A nanobody against a chalcone/stilbene synthase C-terminal domain

A methionine sits on a helix beside a run of strands, in a largely hydrophobic patch edged by lysines. This site belongs to a chalcone/stilbene synthase C-terminal domain-containing protein from Nitrososphaerota. All structures and binding changes here come from computational prediction, not measurement.

Target: MSFENLRLLKQKMPREYEKIKIWGFHTAGKRFVDYITQKCRIEKSQAKLTYDLMRETGNTGAVSSLQFMKKVVDKKLLSQNSLGCFFDYGWEGVNLLPFKKL

Starting nanobody: QVQLVESGGGSVQAGGSLRLSCAASGSISSFAYKAWFRQAPGKGREGVAVIAGEIALYDAVKGRFTISQDNAKNTLYLQMNSLKPEDTAMYYCAATRRGSGPFGTFNPGEYDYWGQGTQVTVSS

Computed backbone of the complex, before any changes:
């Protein structure tokens, strides 16, 4: 389900998809992120912050968009005007939240 | 009391551009979130773009709209390019001093201060 929505994003916005430098995932665990990145051909380096946050917080639940974006800013992980995208899934399906470092 | 006043709306042909401005009566940098929303006739109010600290958030990776702010002028901007008839709506500036996670930033209920709106009409 979720990887089909991301593949549709690649079809509808191919230029924007290629410009995304960093991916964040609201995730229930490492296996899910491994699966999605493999199926959607997202480089693990592009998702590194999500993996790091899972390690730092232990098994405290999903990585939130708030934690992710705060860390992006604090660690200067995006250059000015560069794109990131946060992938979230839940009971209502898949949401993509594009964002830009100002 | 903070007042937000939008300007820059109007009629434009499809493919055209408009820049909306939102002048704040107080310091715009004091708000946790600053946003543009829009509402077409018969539709709910939907988020367009948000500034949350040093991050701009967009409802989708569309590439046509850019949010920015000028702290010295206490003004929030929305640059709208490649306009389409579907972009016809009343555009609202909104702000809040409290922030929740980024998904909540597109919820109109998260915003305490609202402008009166500026109409954008895009003709084919």
């Amino acid at each position: 389900m979720s990887f089909e929505n991301l593949r549709l994003l690649k079809q509808k916005m191919p230029r924007e998809y290629e410009k995304i430098k960093i991916w964040g995932f609201h995730t229930a665990g490492k296996r899910f992120v491994d699966y999605i990145t493999q199926k959607c051909r997202i480089e693990k380096s592009q998702a590194k912050l999500t993996y790091d946050l899972m390690r730092e917080t232990g098994n405290t639940g999903a990585v939130s968009s708030l934690q992710f974006m705060k860390k992006v800013v604090d660690k200067k992980l995006l250059s000015q005007n560069s794109l990131g995208c946060f992938f979230d899934y839940g009971w209502e399906g898949v949401n993509l939240l594009p964002f830009k470092k100002l | 009391q903070v007042q937000l006043v939008e300007s820059g709306g109007g009629s434009v042909q499809a493919g055209g551009s408009l820049r909306l401005s939102c002048a704040a009566s107080g310091s715009i940098s004091s708000f946790a979130y600053k946003a543009w929303f829009r509402q077409a006739p018969g539709k709910g109010r939907e988020g367009v773009a948000v500034i949350a600290g040093e991050i701009a958030l967009y409802d989708a990776v569309k590439g046509r709209f850019t949010i920015s702010q000028d702290n010295a002028k206490n003004t929030l901007y929305l640059q709208m390019n490649s306009l389409k008839p579907e972009d016809t709506a009343m555009y609202y500036c909104a702000a809040t001093r409290r922030g929740s996670g980024p998904f909540g930033t597109f919820n109109p209920g998260e915003y305490d201060y609202w402008g009166q709106g500026t109409q954008v009409t895009v003709s084919s």

Numbering is sequential along each chain, with no antibody scheme. Substitutions are always in the binder, and each variant is built on the best design so far, called the reference. Initially, the binder's CDR2 pairs backbone to backbone with the target's final residues, while CDR3 lies against target S65, L66, M69, F86, D88 and L97.

G99V replaces a CDR3 glycine with no steady target contact. Is this variant predicted to bind worse than the starting design?

Prediction: No, better, and it becomes the reference. The valine grazes target L66, while binder F103 loses target S65. A branched side chain may steady the loop and add a little hydrophobic contact.

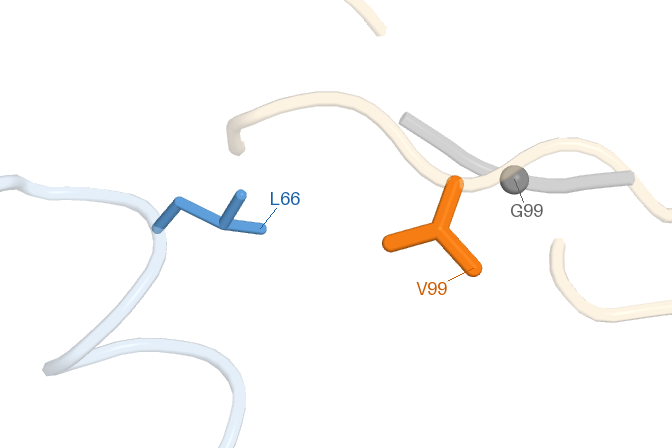
G99V near target L66, with the old side chain gray, the new one orange and target residues blue. In every panel, a dashed line is a polar contact in that particular model; a bond that most other predictions lack is treated as absent in the text.

T105N replaces a CDR3 threonine that brushes target M69. Does the modelled binder hold the target better with it?

Prediction: No, far worse. The asparagine finds no steady contact. Binder I55 and L57 lose target F86, and binder Y33 loses target M69, although L57 picks it up. The threonine may help shape the loop.

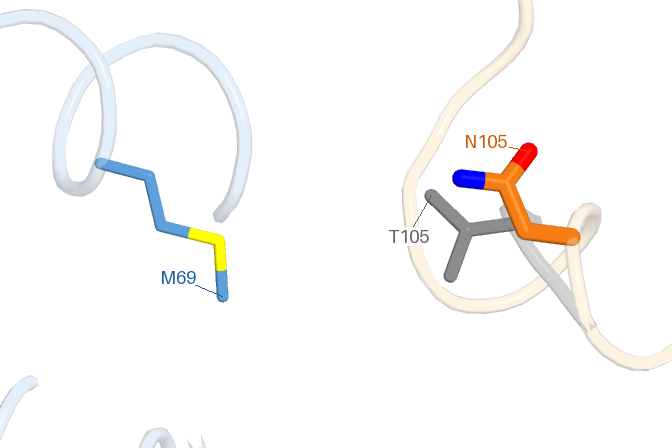
T105N with target M69.

E54G removes a CDR2 glutamate that packs against target K101, forms a salt bridge with it and shares a backbone hydrogen bond with target L102. Could you check whether it gives the target a stronger predicted partner?

Prediction: No, a much weaker one. The backbone bond survives, but both E54's and binder I55's contacts with target K101 disappear. The lost charge pair may contribute, as may glycine's flexibility.

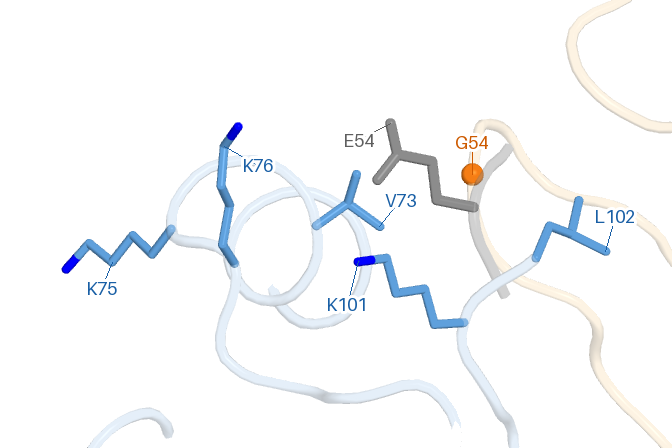
E54G with target V73, K101 and L102.

S100I replaces a CDR3 serine lightly touching target L66 and M69. In which direction does the predicted affinity shift?

Prediction: Sharply downward. No reliable bound arrangement emerges. Despite its hydrophobic neighbors, this position may lack room for isoleucine.

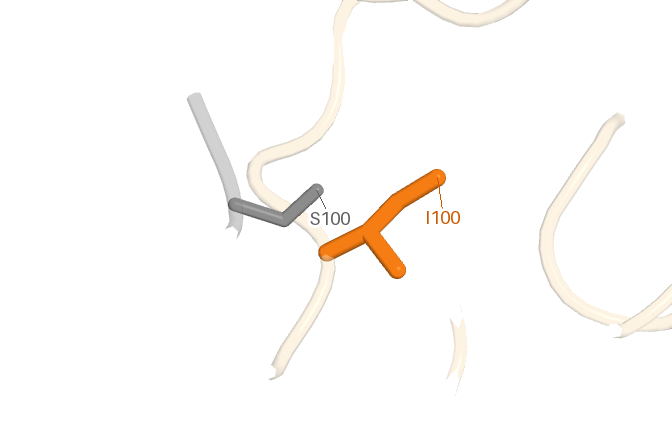
S100I, with no target residue close enough to draw.

A32N+G53I+Y58L+P102V spans all three CDRs. A32 has no steady contact, G53 grazes target V73, Y58 bonds to the backbone of target P98, and P102 rests on target S65, M69 and F86. Is this variant expected to bind worse than the reference?

Prediction: No, better, and all four substitutions carry forward. N32 reaches target L66, and I53 covers target L66, K70 and V73. L58 keeps the backbone bond and packs against target P98, F99 and K100. V102 retains proline's contacts, adds target L97 and hydrogen-bonds through its backbone to target S65. Fuller packing probably helps, though no substitution can be credited alone.

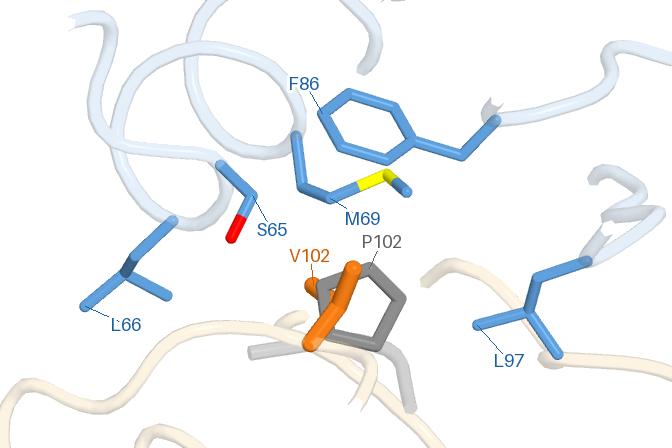
P102V with target S65, L66, M69, F86 and L97.

N32L+I51M+I53L+I55V alters CDR1 and CDR2. N32 contacts target L66, I51 target L102, I53 target L66, K70 and V73, and I55 target M69, V72, V73 and F99. Does predicted binding improve?

Prediction: No, it is far worse, with no dependable docking. The isoleucine replacements stay hydrophobic, so shape may matter, but the four effects cannot be separated.

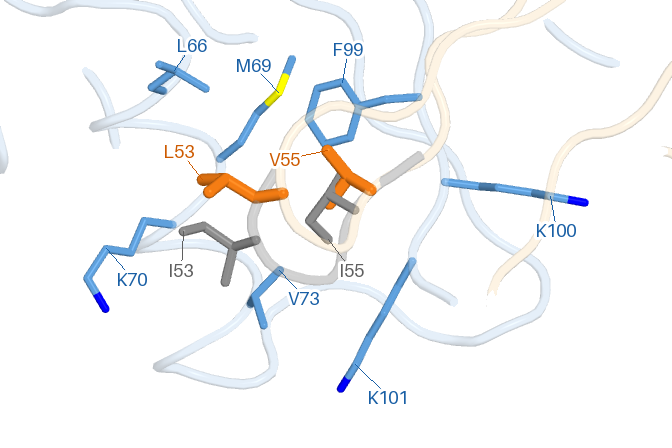
I55V and I53L with target L66, M69, K70, V73 and F99.

E54G now meets a reference in which E54 makes only the backbone bond to target L102. Would you check whether the target gains a stronger predicted partner?

Prediction: No, a much weaker one. G54 loses the bond and only skims target V73 and L102. With no salt bridge to lose this time, a loosened CDR2 backbone better explains both glycine results.

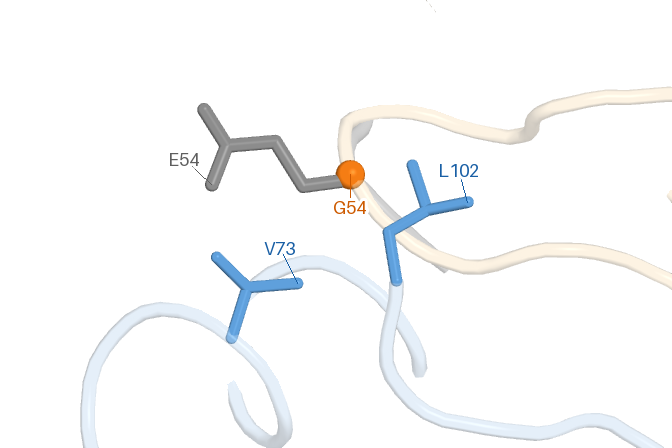
E54G with target V73 and L102.

E54F+I55Y+L57M+L58F rebuilds CDR2. E54 bonds to target L102, I55 covers target M69, V72, V73 and F99, L57 touches target L97, and L58 lies along target P98 to K100. Which way does the expected affinity move?

Prediction: Steeply downward, and the binder has no convincing placement. Three new aromatic rings may crowd the backbone pairing.

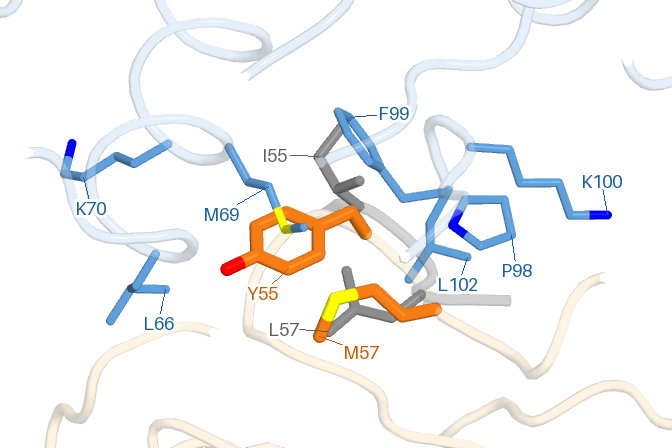
I55Y and L57M with target L66, M69, K70, P98 and F99.

N32R replaces the CDR1 asparagine resting on target L66. Is its predicted binding worse than the reference's?

Prediction: Yes, far worse. The arginine puts positive charge near target K70, and binder V102 and F103 lose target M69 and F87, respectively. Repulsion is a likely cause.

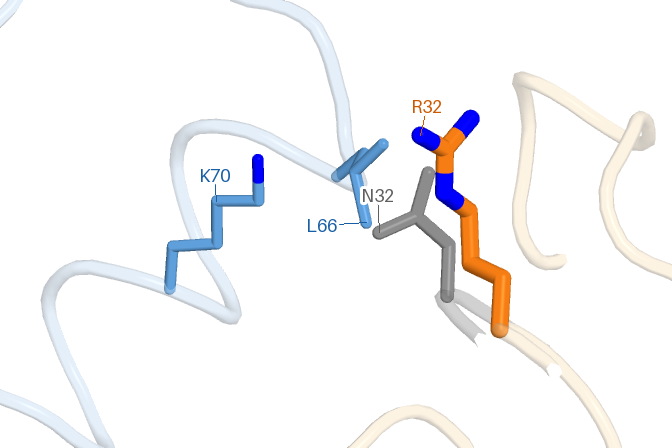
N32R with target L66 and K70.

L57R+L58F+S100H+V102S changes CDR2 and CDR3. L57 touches target L97, L58 follows target P98 to K100, S100 grazes target S65 and L66, and V102 covers target S65, M69, F86 and L97. Does the modelled binder bind better?

Prediction: No, far worse. R57 keeps target L97, F58 reaches target M13 and E16, and H100 brushes target L66. S102 trades valine's contacts for a hydrogen bond to target D88, while binder F103 loses target F86 and F87. The new polar contact probably cannot repay the lost hydrophobic packing, though any of the four could contribute.

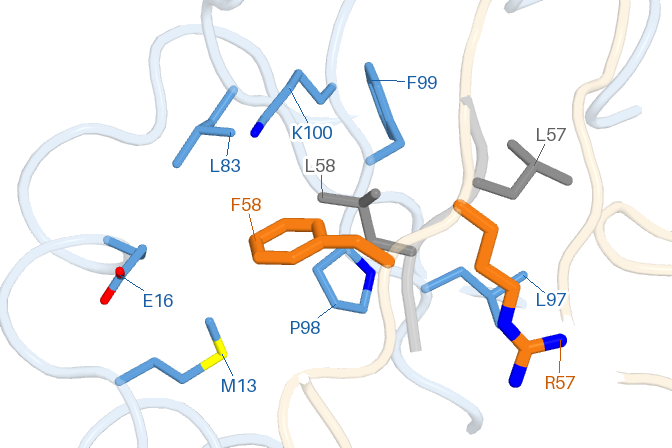
L58F and L57R with target M13, E16, L97, P98 and F99.

E54Q+A56Y+V102F+F103S changes both main contact loops. E54 and A56 bond to the backbone of target L102 and K100. V102 covers target S65, M69, F86 and L97, and F103 spans target F86 to D88 and N95 to L97. Can you check whether this makes a stronger predicted partner?

Prediction: No, a far weaker one, without a credible complex. Removing the ring at binder position 103 while enlarging its neighbors at the interface may spoil the fit.

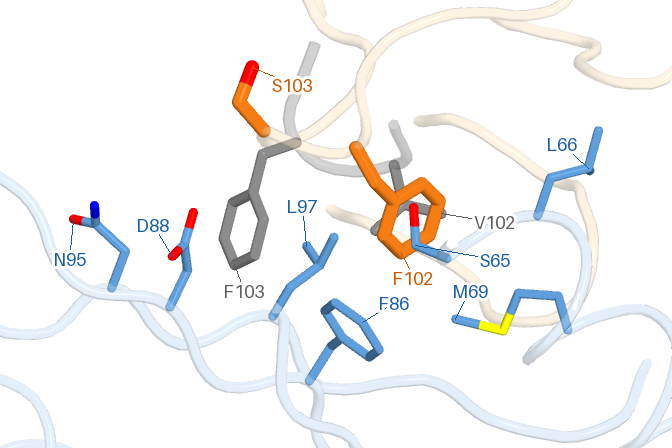
V102F and F103S laid onto the earlier design's pose, with target M69, F86, D88 and L97.

Y33R+I53L+I55L+A56P replaces Y33, which touches target L66, the two isoleucines lying against the target helix around V73, and A56, which bonds to target K100. In which direction does the computed affinity go?

Prediction: Far downward, with no trustworthy binding position. Proline lacks a backbone NH and could disrupt the pairing, while arginine suits a leucine neighbor poorly. Neither explanation is tested alone.

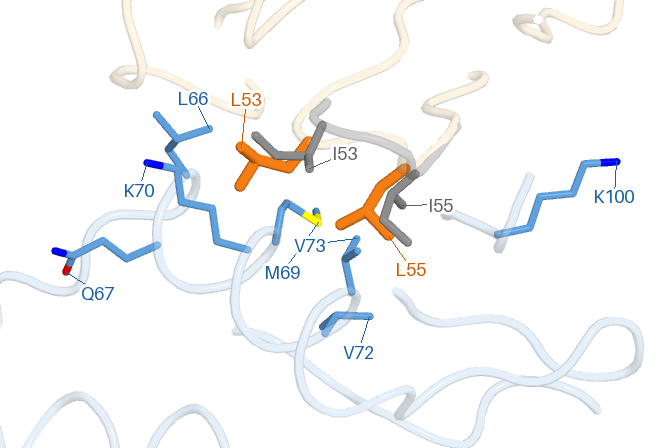
I55L and I53L laid onto the earlier design's pose, with target L66, M69, K70 and V73.

G101S replaces a CDR3 glycine that skims target S65. Is the variant predicted to be a worse binder?

Prediction: No, a better one, and it becomes the reference. The serine lightly touches target H26 as well as S65. Such faint contacts explain little, so a steadier loop may be responsible.

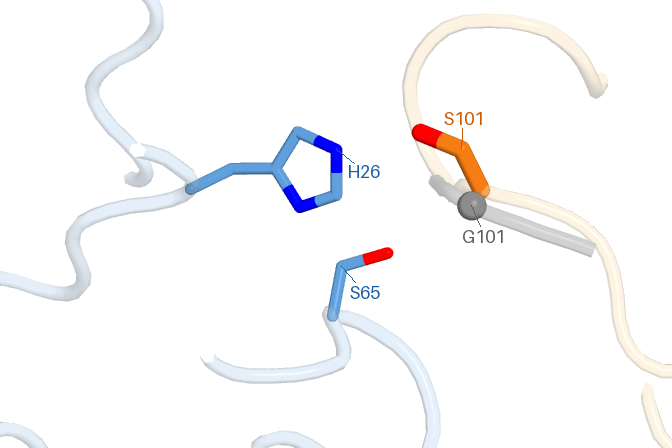
G101S with target H26 and S65.

L57A+R98F+S100F+F106W replaces L57, which packs against target L97, and three CDR3 residues with only glancing contacts: R98 with target L66, S100 with target S65 and L66, and F106 with target L97. Is predicted binding better?

Prediction: No, far worse, and no reliable complex appears. Added aromatic bulk may distort CDR3 while alanine gives up packing.

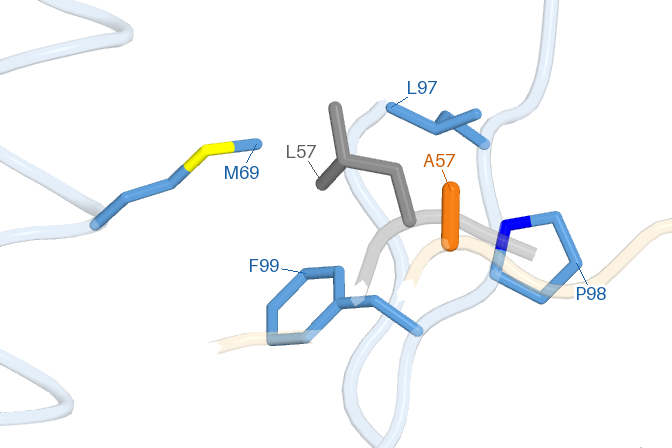
L57A with target M69, L97, P98 and F99.

F106N removes the CDR3 ring that grazes target L97. Could you check whether the target gets a stronger predicted partner?

Prediction: No, a weaker one. The asparagine makes no steady contact. The ring may support the loop as well as covering a hydrophobic edge.

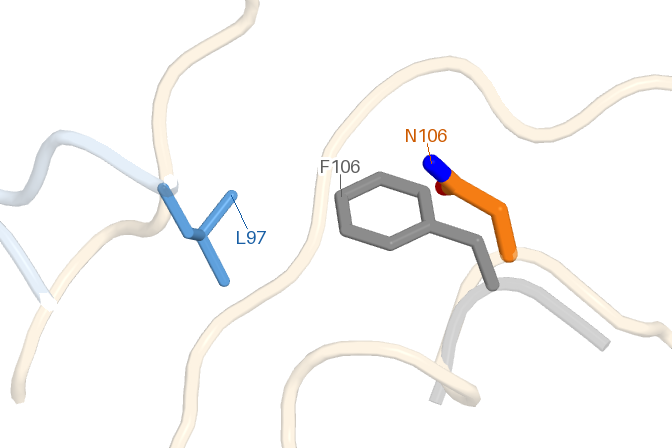
F106N with target L97.

I53F+I55L+S101V+F103L reshapes four contacts. I53 covers target L66, K70 and V73, and I55 target M69, V73 and F99. S101 brushes target H26 and S65, and F103 spans target F86 to D88, N95 and L97. Which way does the predicted affinity shift?

Prediction: Downward. F53 exchanges target V73 for M69, L55 adds target K101, V101 has no steady contact, and L103 loses target F86 and F87. Binder E54 regains its salt bridge, which apparently cannot offset the other changes.

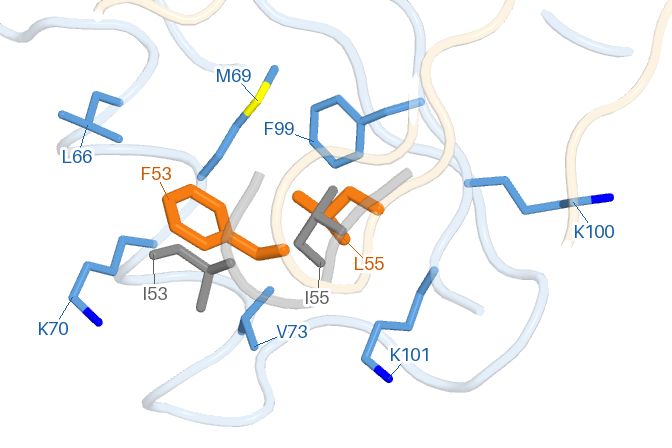
I55L and I53F with target L66, M69, K70, V73 and F99.

A56S+S100E+V102I+F103E replaces A56, bonded to target K100, S100, grazing target S65 and L66, and V102 and F103, which together cover target M69, F86, D88 and L97. Is predicted binding worse than the reference's?

Prediction: Yes, far worse, with no convincing docking. Glutamate at binder position 103 would bring negative charge near target D88 and a hydrophobic surface, a plausible but unisolated cause.

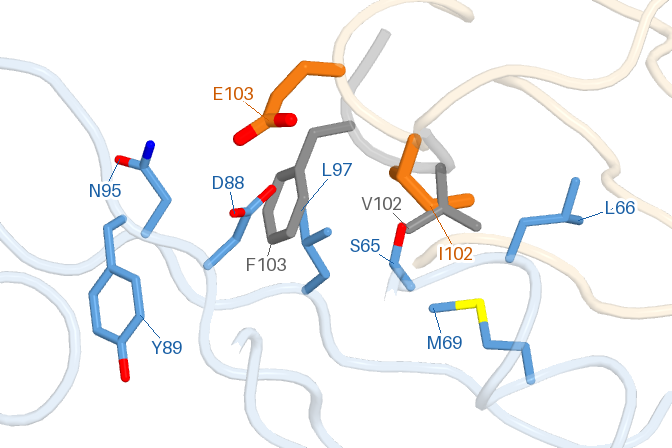
F103E and V102I with target S65, M69, D88 and L97.

The best design carries A32N+G53I+Y58L+G99V+G101S+P102V. It is predicted to bind far better than the start, with moderate confidence in the modelled interface.

Final nanobody: QVQLVESGGGSVQAGGSLRLSCAASGSISSFNYKAWFRQAPGKGREGVAVIAIEIALLDAVKGRFTISQDNAKNTLYLQMNSLKPEDTAMYYCAATRRVSSVFGTFNPGEYDYWGQGTQVTVSS

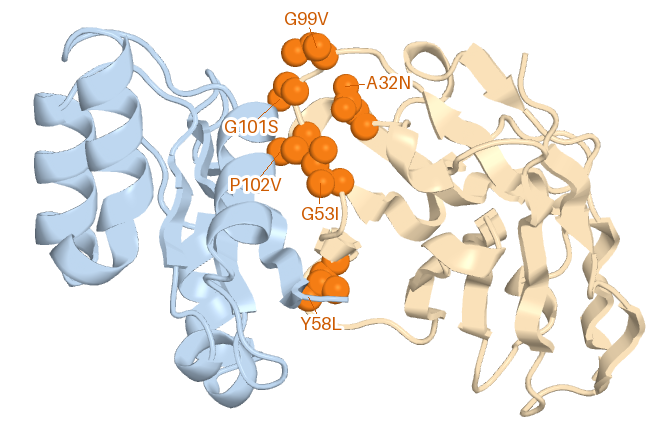
The final complex, with the target pale blue, the binder pale orange and side chains that differ from the start as orange spheres.

The predictions favor hydrophobic coverage of the target's helix and strands, alongside backbone pairing. In CDR2, binder I53 and I55 cover the helix from target L66 to V73, L57 meets target L97, and A56 and L58 bond to target K100 and P98. In CDR3, they favor compact V102 against target M69 and F86, and aromatic F103 across the strands. Several of these preferences rest on combined substitutions. Single substitutions support keeping binder E54, V99, S100, S101, T105 and F106, perhaps largely for loop shape.

The predictions disfavor glycine at binder position 54, isoleucine at 100, asparagine at 105 or 106, and positive charge at 32 near target K70. Less certainly, they disfavor polar residues at binder positions 102 and 103, and several bulky additions at once.